# Editing a minibinder against a Bacteroidota thiol-disulfide isomerase

Target sequence: MKNLLVIALFWLSAPVVNWSGDFNETQKEAQRTHKYILINFSGSDWCGPCIRTRKEILETKTFEDYAADHLLLVRADFPRQKKNQLPKDQVKRNEALADKYNPNGEFPLTLLVDENGKVVKTWEGFPNVSPEKFVAQITETTHAGN

Starting binder sequence: DEDEELEEFLESLLDFFEDPEKDKRYGRYNRRQAEEQEEVLKQALKDKKVPKEQKEDIKWLLKKFEEYKKKIQ

Predicted complex (target, then binder):
Amino acid sequence: MKNLLVIALFWLSAPVVNWSGDFNETQKEAQRTHKYILINFSGSDWCGPCIRTRKEILETKTFEDYAADHLLLVRADFPRQKKNQLPKDQVKRNEALADKYNPNGEFPLTLLVDENGKVVKTWEGFPNVSPEKFVAQITETTHAGN
Amino acid sequence: DEDEELEEFLESLLDFFEDPEKDKRYGRYNRRQAEEQEEVLKQALKDKKVPKEQKEDIKWLLKKFEEYKKKIQ
């Protein structure tokens, strides 16, 4: 009976989404789990449409519920203010990722990539859709690739 | 905090227009990015919770973005 109560309490926990700062490690997990990766390039303290994307789409229950079960998440942030600067290793990883996937410096840029790192969907700028439509655009893309 | 986040956002934009060539890799705007920044500023200008002093900064920034867009074809 104690084990059943513990299981029930664990089952009530809300799903947690984690934004990774390490694409290479995330891709290894994607290959193991066959999940798609959502990459978000952001300027958290200078980019208004990046802030809109985060608040109006990526931090919504609709997106977070979907992502918890179906996506791996990578964020490459490029803050401008000295007080917001990231550790040197994170800056290097963000710059390397942008050299590969965001060479033109688009902000925000949101990409859906497969486990092999191939881009399958691109949102340039603020997606300008509801969270529900944003998730539908992901599912339409991943379903079409089957 | 939303008030602190707006303040940091406005400070970053004000700093950009003081010296647009200072940070050449990030924070520069193409036309689409400039227009999207303007939309965020226009929404903040309509928000009654935004203090008058910040609204004056927003109005100045909107003028600077208009001038900036003329320079980036």

The target is a thiol-disulfide isomerase from Bacteroidota, or possibly one domain of it. The site centres on a target loop carrying D45, W46 and C47, and on the following helix, which presents G48, P49, I51, R52, R54 and K55. Further target loops contribute F78, R80 and Q81, G105 to P108, and E124 to F126. The 73-residue minibinder meets this surface with two helices and the loop between them.

All structures and binding outcomes here come from computation, not measurement. Each round tests an edit on the working design, the best design up to that point.

## Round 1: F9I

With F9I, in helix 1, predicted affinity increases greatly. Binder F9 lies against target W46, G48 and I51, and the smaller isoleucine keeps W46 and I51. Elsewhere, binder D15 gains a salt bridge to target R80, while binder E8 and Q37 lose packing against target K83 and C47, respectively. A compact hydrophobic group may let the helix settle better than a ring does. F9I enters the working design.

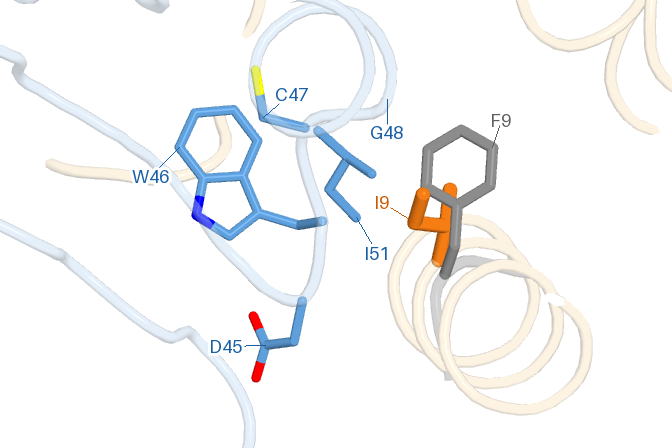
F9I beside target D45, W46, C47, G48 and I51, with the old side chain gray, the new one orange and target residues blue. Here and below, any dashes link polar atoms that lie close in one sampled model; only those that persist from model to model count as bonds in the text.

## Round 2: D23E

The loop edit D23E ranks far lower and is discarded. Binder D23 forms a salt bridge with target R80, whereas glutamate finds no lasting partner. The bridge from binder D15 to R80 also disappears, as does the packing of binder Q37 against target P49. Since the charge is unchanged, the extra methylene probably misplaces the carboxylate.

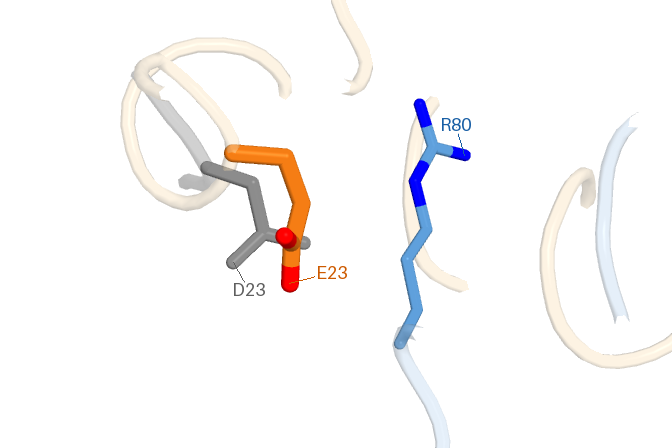
D23E beside target R80.

## Round 3: R32N

Predicted affinity decreases sharply with R32N, in helix 2, so arginine stays. Binder R32 pairs with target E106 and rests against target E124. Asparagine has neither the charge nor the reach of arginine, a likely handicap at this acidic patch. The variant cannot be placed reliably on the target, so its contacts are unknown.

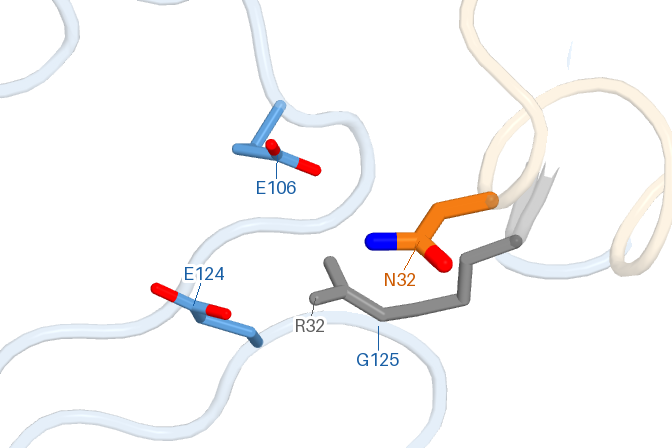
R32N, overlaid on the earlier design's pose, with target E106, E124 and G125.

## Round 4: D15W

D15W, in helix 1, ranks far below the working design and is dropped. The edit removes the carboxylate that pairs binder D15 with target R80, and no dependable binding mode emerges. Tryptophan can stack against arginine in principle, but here the lost charge or the added bulk seems to count for more.

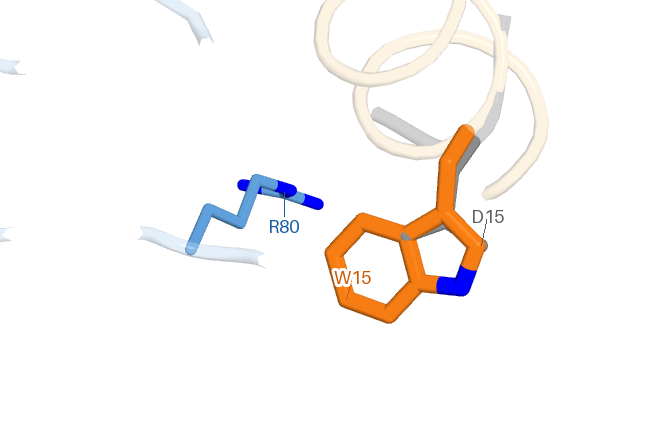
D15W, superimposed on the earlier design's pose, with target R80.

## Round 5: I9N

With I9N, predicted affinity decreases steeply, and isoleucine is retained. Binder I9 gives helix 1 a nonpolar surface against target W46 and I51. Asparagine is similar in size, but burying its amide without hydrogen-bond partners is costly. That may explain why the variant has no well-defined position on the target.

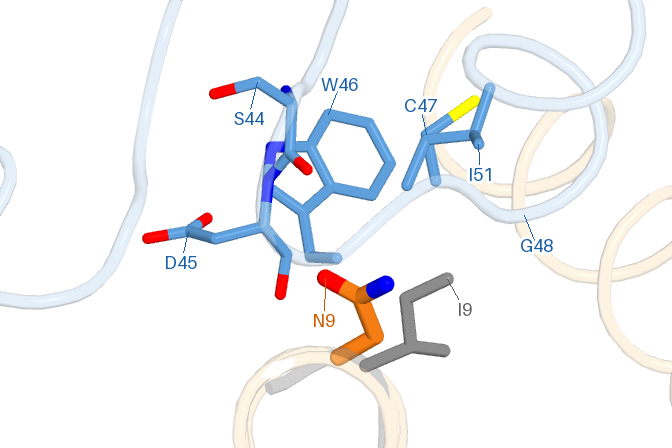
I9N, laid over the earlier design's pose, with target S44 to G48 and I51.

## Round 6: E36K

The charge reversal E36K, in helix 2, ranks far lower and is set aside. Binder E36 lies along target P49 and G125 and hydrogen-bonds to the backbone of target F126. Lysine has a comparable aliphatic stem but cannot accept a hydrogen bond from a backbone NH. This is a plausible cause, although the variant's placement is too uncertain to confirm it.

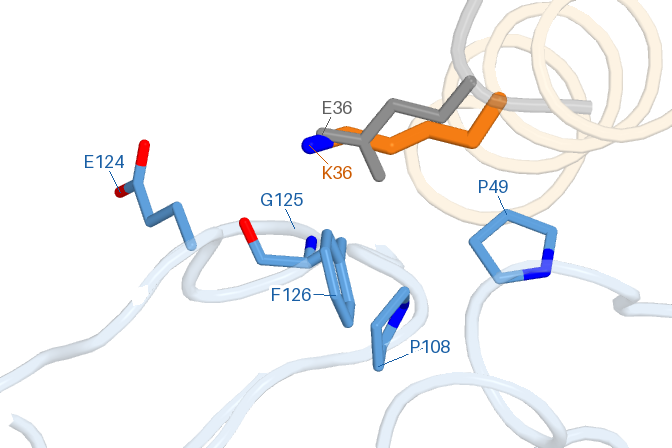
E36K, overlaid on the earlier design's pose, with target P49, P108 and E124 to F126.

## Round 7: V40L

V40L, in helix 2, brings a large decrease in predicted affinity and is not kept. Binder V40 sits against target G48 and P49, at the start of the target helix. Leucine is also hydrophobic, yet the variant yields no trustworthy complex. Its branch lies one carbon farther from the backbone, so shape may be the difficulty.

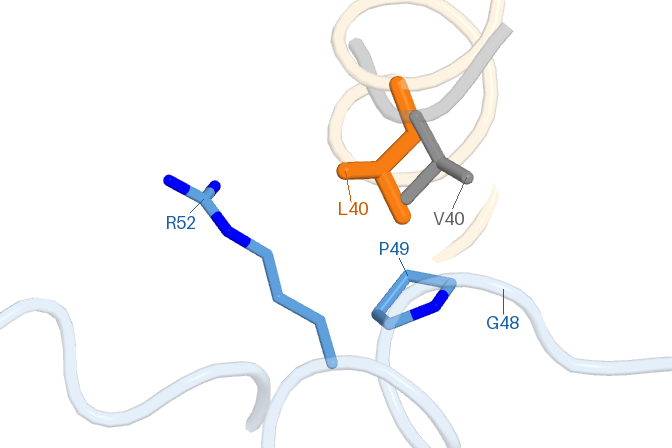
V40L beside target G48, P49 and R52.

## Round 8: F16L

F16L, in helix 1, ranks much lower, and phenylalanine remains. The ring of binder F16 lies against target R80, while the leucine variant has no reliable bound arrangement. Aromatic faces suit the flat, positive guanidinium group of arginine, and leucine presumably offers a poorer substitute.

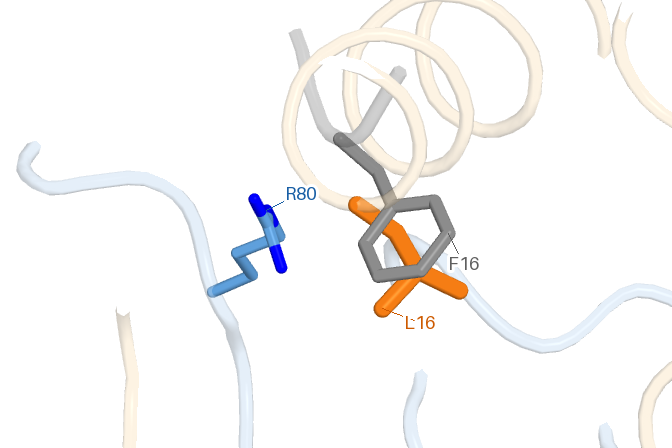
F16L, superimposed on the earlier design's pose, with target R80.

## Round 9: G27N

Predicted affinity decreases greatly with the loop edit G27N, which is discarded. Binder G27 only grazes target W46 and R80, and the variant's position is unresolved, so contacts do not explain the result. The loop may need a backbone conformation that favors glycine, or may lack room for a side chain.

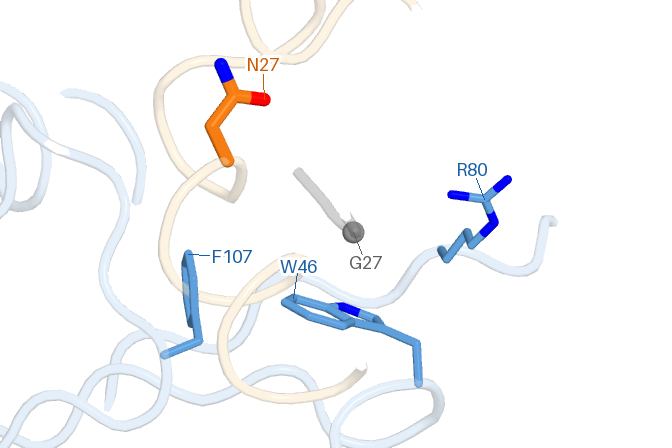
G27N, laid over the earlier design's pose, with target W46, R80 and F107.

## Round 10: Q37I

Q37I, in helix 2, ranks far lower, leaving the working design unchanged. Binder Q37 hydrogen-bonds to the backbone of target W46 and G48 and leans against target P49. The isoleucine side chain cannot form such bonds, and the variant is not docked with any certainty. This part of the target probably needs a polar partner for its main chain.

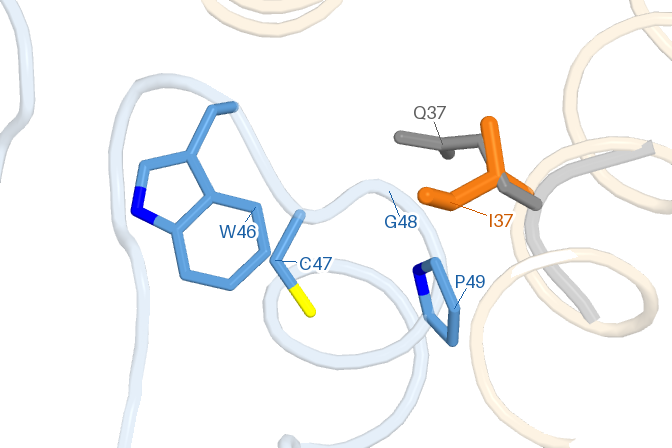
Q37I, overlaid on the earlier design's pose, with target W46, C47, G48 and P49.

## Round 11: S12E

With S12E, in helix 1, predicted affinity decreases sharply, so serine stays. Binder S12 fits against target W46 and hydrogen-bonds to target Q81 and the backbone of target D45. Glutamate still touches W46 but exchanges those bonds for packing and a salt bridge with target R80. Binder D15 and F16 both lose their hold on that arginine. The new ion pair apparently displaces more than it supplies.

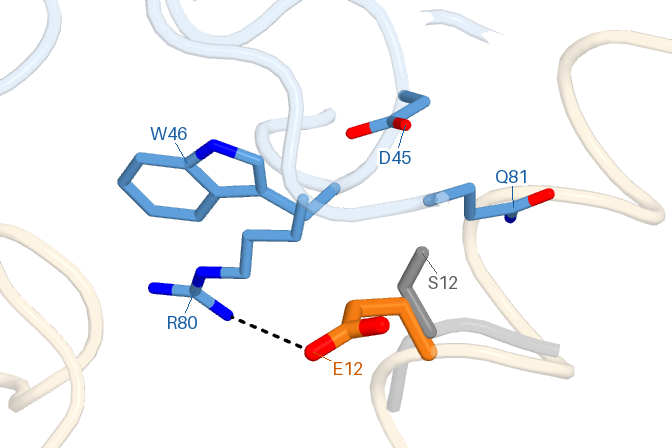
S12E among target D45, W46, R80 and Q81.

## Round 12: E5D

E5D, early in helix 1, leaves predicted affinity essentially unchanged and is not carried forward. Like glutamate, aspartate touches target I51 and forms salt bridges with target R54 and K55. Binder E11 and V40 gain contact with target Q81 and R52, respectively, while target W46 loses its packing with binder I9 and its backbone bond to binder Q37. The flexible basic side chains seem able to accommodate either length of acid.

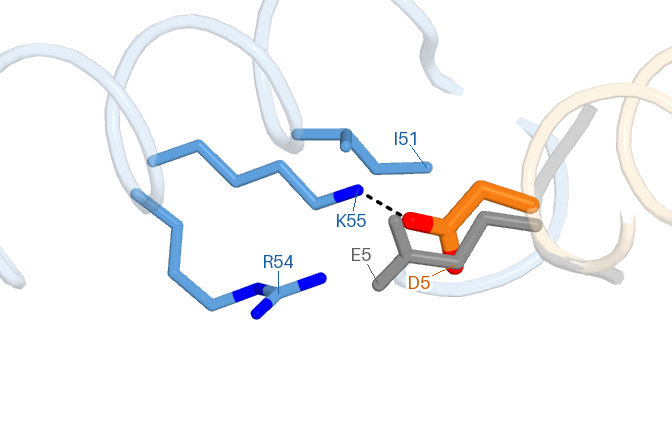
E5D beside target I51, R54 and K55.

## Round 13: E36M

E36M ranks far lower, and helix 2 keeps its glutamate. Methionine could in principle cover target P49 and G125 as binder E36 does, but it is a poor replacement in the hydrogen bond to the target F126 backbone. No credible binding geometry results. Taken with E36K, this suggests that the carboxylate matters and that a long stem is insufficient.

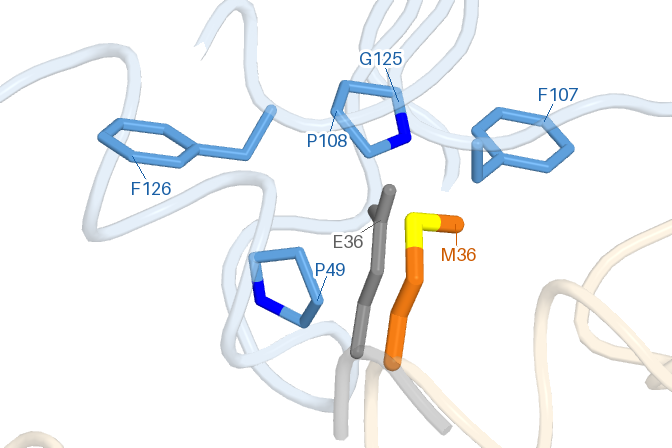
E36M with target P49, F107, P108, G125 and F126.

## Round 14: V40Y

Predicted affinity increases with V40Y, in helix 2. Where valine contacts target G48 and P49, tyrosine contacts G48 and extends to target R52. Binder E5 and I9 meanwhile lose their packing against target I51. A flat aromatic ring can lie along an arginine in a way that leucine cannot, which may explain why the two enlargements fare differently. V40Y joins F9I in the working design.

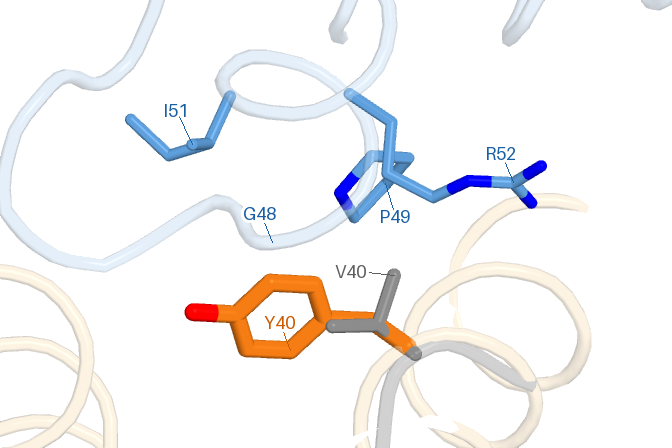
V40Y beside target G48, P49, I51 and R52.

## Round 15: I9W

I9W ranks lower than the F9I/V40Y working design and is dropped. In that design, binder I9 lies against target D45, W46 and C47. Tryptophan instead meets target W46, G48 and I51, as the original phenylalanine does. Binder E5 regains target I51 but loses its bridge to target K55, and binder E8 trades packing against target D45 for packing against target Q81 and a hydrogen bond to target N84. The preference for isoleucine over both aromatics suggests that a large ring seats helix 1 less well.

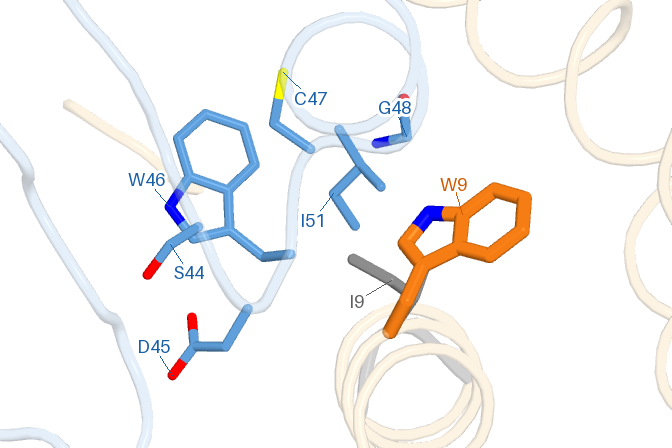
I9W with target S44 to G48 and I51.

## Round 16: R32Y

R32Y, in helix 2, decreases predicted affinity greatly and is not adopted. In the working design, binder R32 forms salt bridges with target E106 and E124. Tyrosine instead hydrogen-bonds to the E124 backbone and rests on target G125, and binder N30 loses its hydrogen bond to E106. As with R32N, a neutral side chain appears unable to replace a cation between these acids.

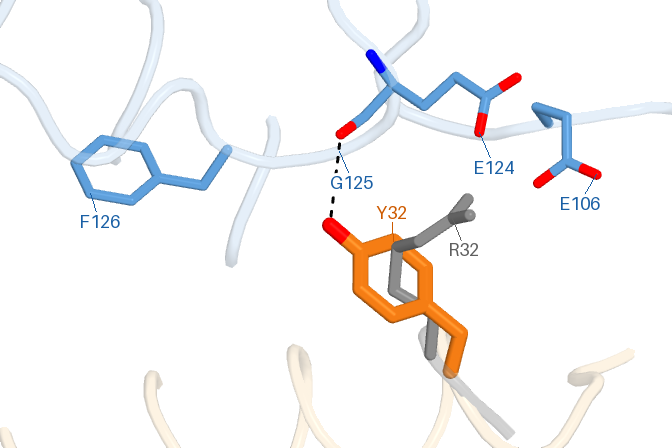
R32Y among target E106, E124, G125 and F126.

## Round 17: Q37L

Q37L ranks much lower, so helix 2 retains glutamine. Leucine is close to binder Q37 in size but lacks the amide that bonds to the backbone of target W46 and G48. The modelled complex is unreliable. Because leucine branches differently from isoleucine and fares poorly too, lost hydrogen bonding is a likelier cause than branching.

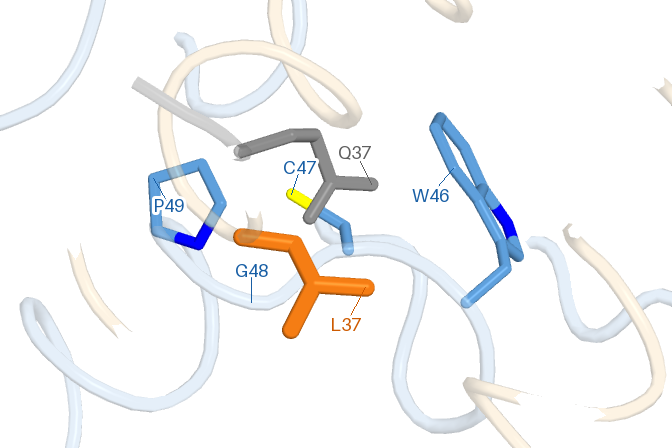
Q37L, superimposed on the earlier design's pose, with target W46, C47, G48 and P49.

## Round 18: Q37I

Q37I, now made alongside binder Y40, again brings a large decrease in predicted affinity and is discarded. It removes the same amide from the backbone of target W46 and G48, and the binder's placement is once more uncertain. The tyrosine one helical turn away does not appear to compensate.

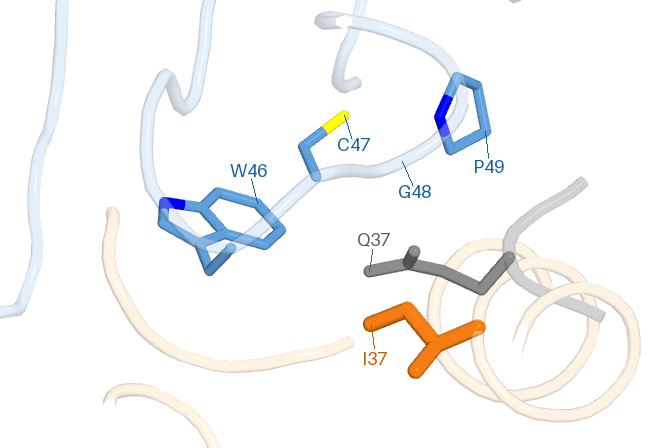
Q37I beside target W46, C47, G48 and P49.

## The final design: F9I/V40Y

The best design overall carries F9I/V40Y. It ranks far higher than the start, and its interface is predicted with confidence.

Final sequence: DEDEELEEILESLLDFFEDPEKDKRYGRYNRRQAEEQEEYLKQALKDKKVPKEQKEDIKWLLKKFEEYKKKIQ

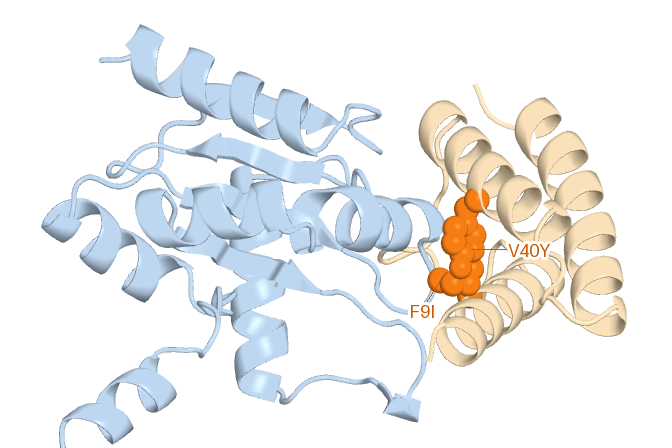
The whole final complex, with the target pale blue, the binder pale orange and the F9I/V40Y side chains as orange spheres.

## What this target wants from a binder

At the centre of the site, the predictions favor a compact hydrophobe at binder position 9, against the target W46 loop. Isoleucine is preferred there to aromatic rings or a polar amide. At binder position 40 they favor tyrosine, which reaches target R52, over valine and especially leucine.

They also favor polar side chains that bond to the target backbone: binder S12 to target D45, binder Q37 to target W46 and G48, and binder E36 to target F126. Charges should complement the flanks, with binder R32 facing target E106 and E124, and an acid of either length at binder position 5 facing target R54 and K55. Binder Y26 and Y29 add aromatic packing, although no edit tests them.

Near target R80, the predictions favor keeping binder D15, F16, D23 and G27. None is among the final model's steady contacts, so their exact roles are less certain. The changes to avoid are hydrophobic replacements for backbone-bonding residues, neutralized or reversed charges, and longer side chains at binder positions 12, 23 and 27, even when the extra length offers a new salt bridge.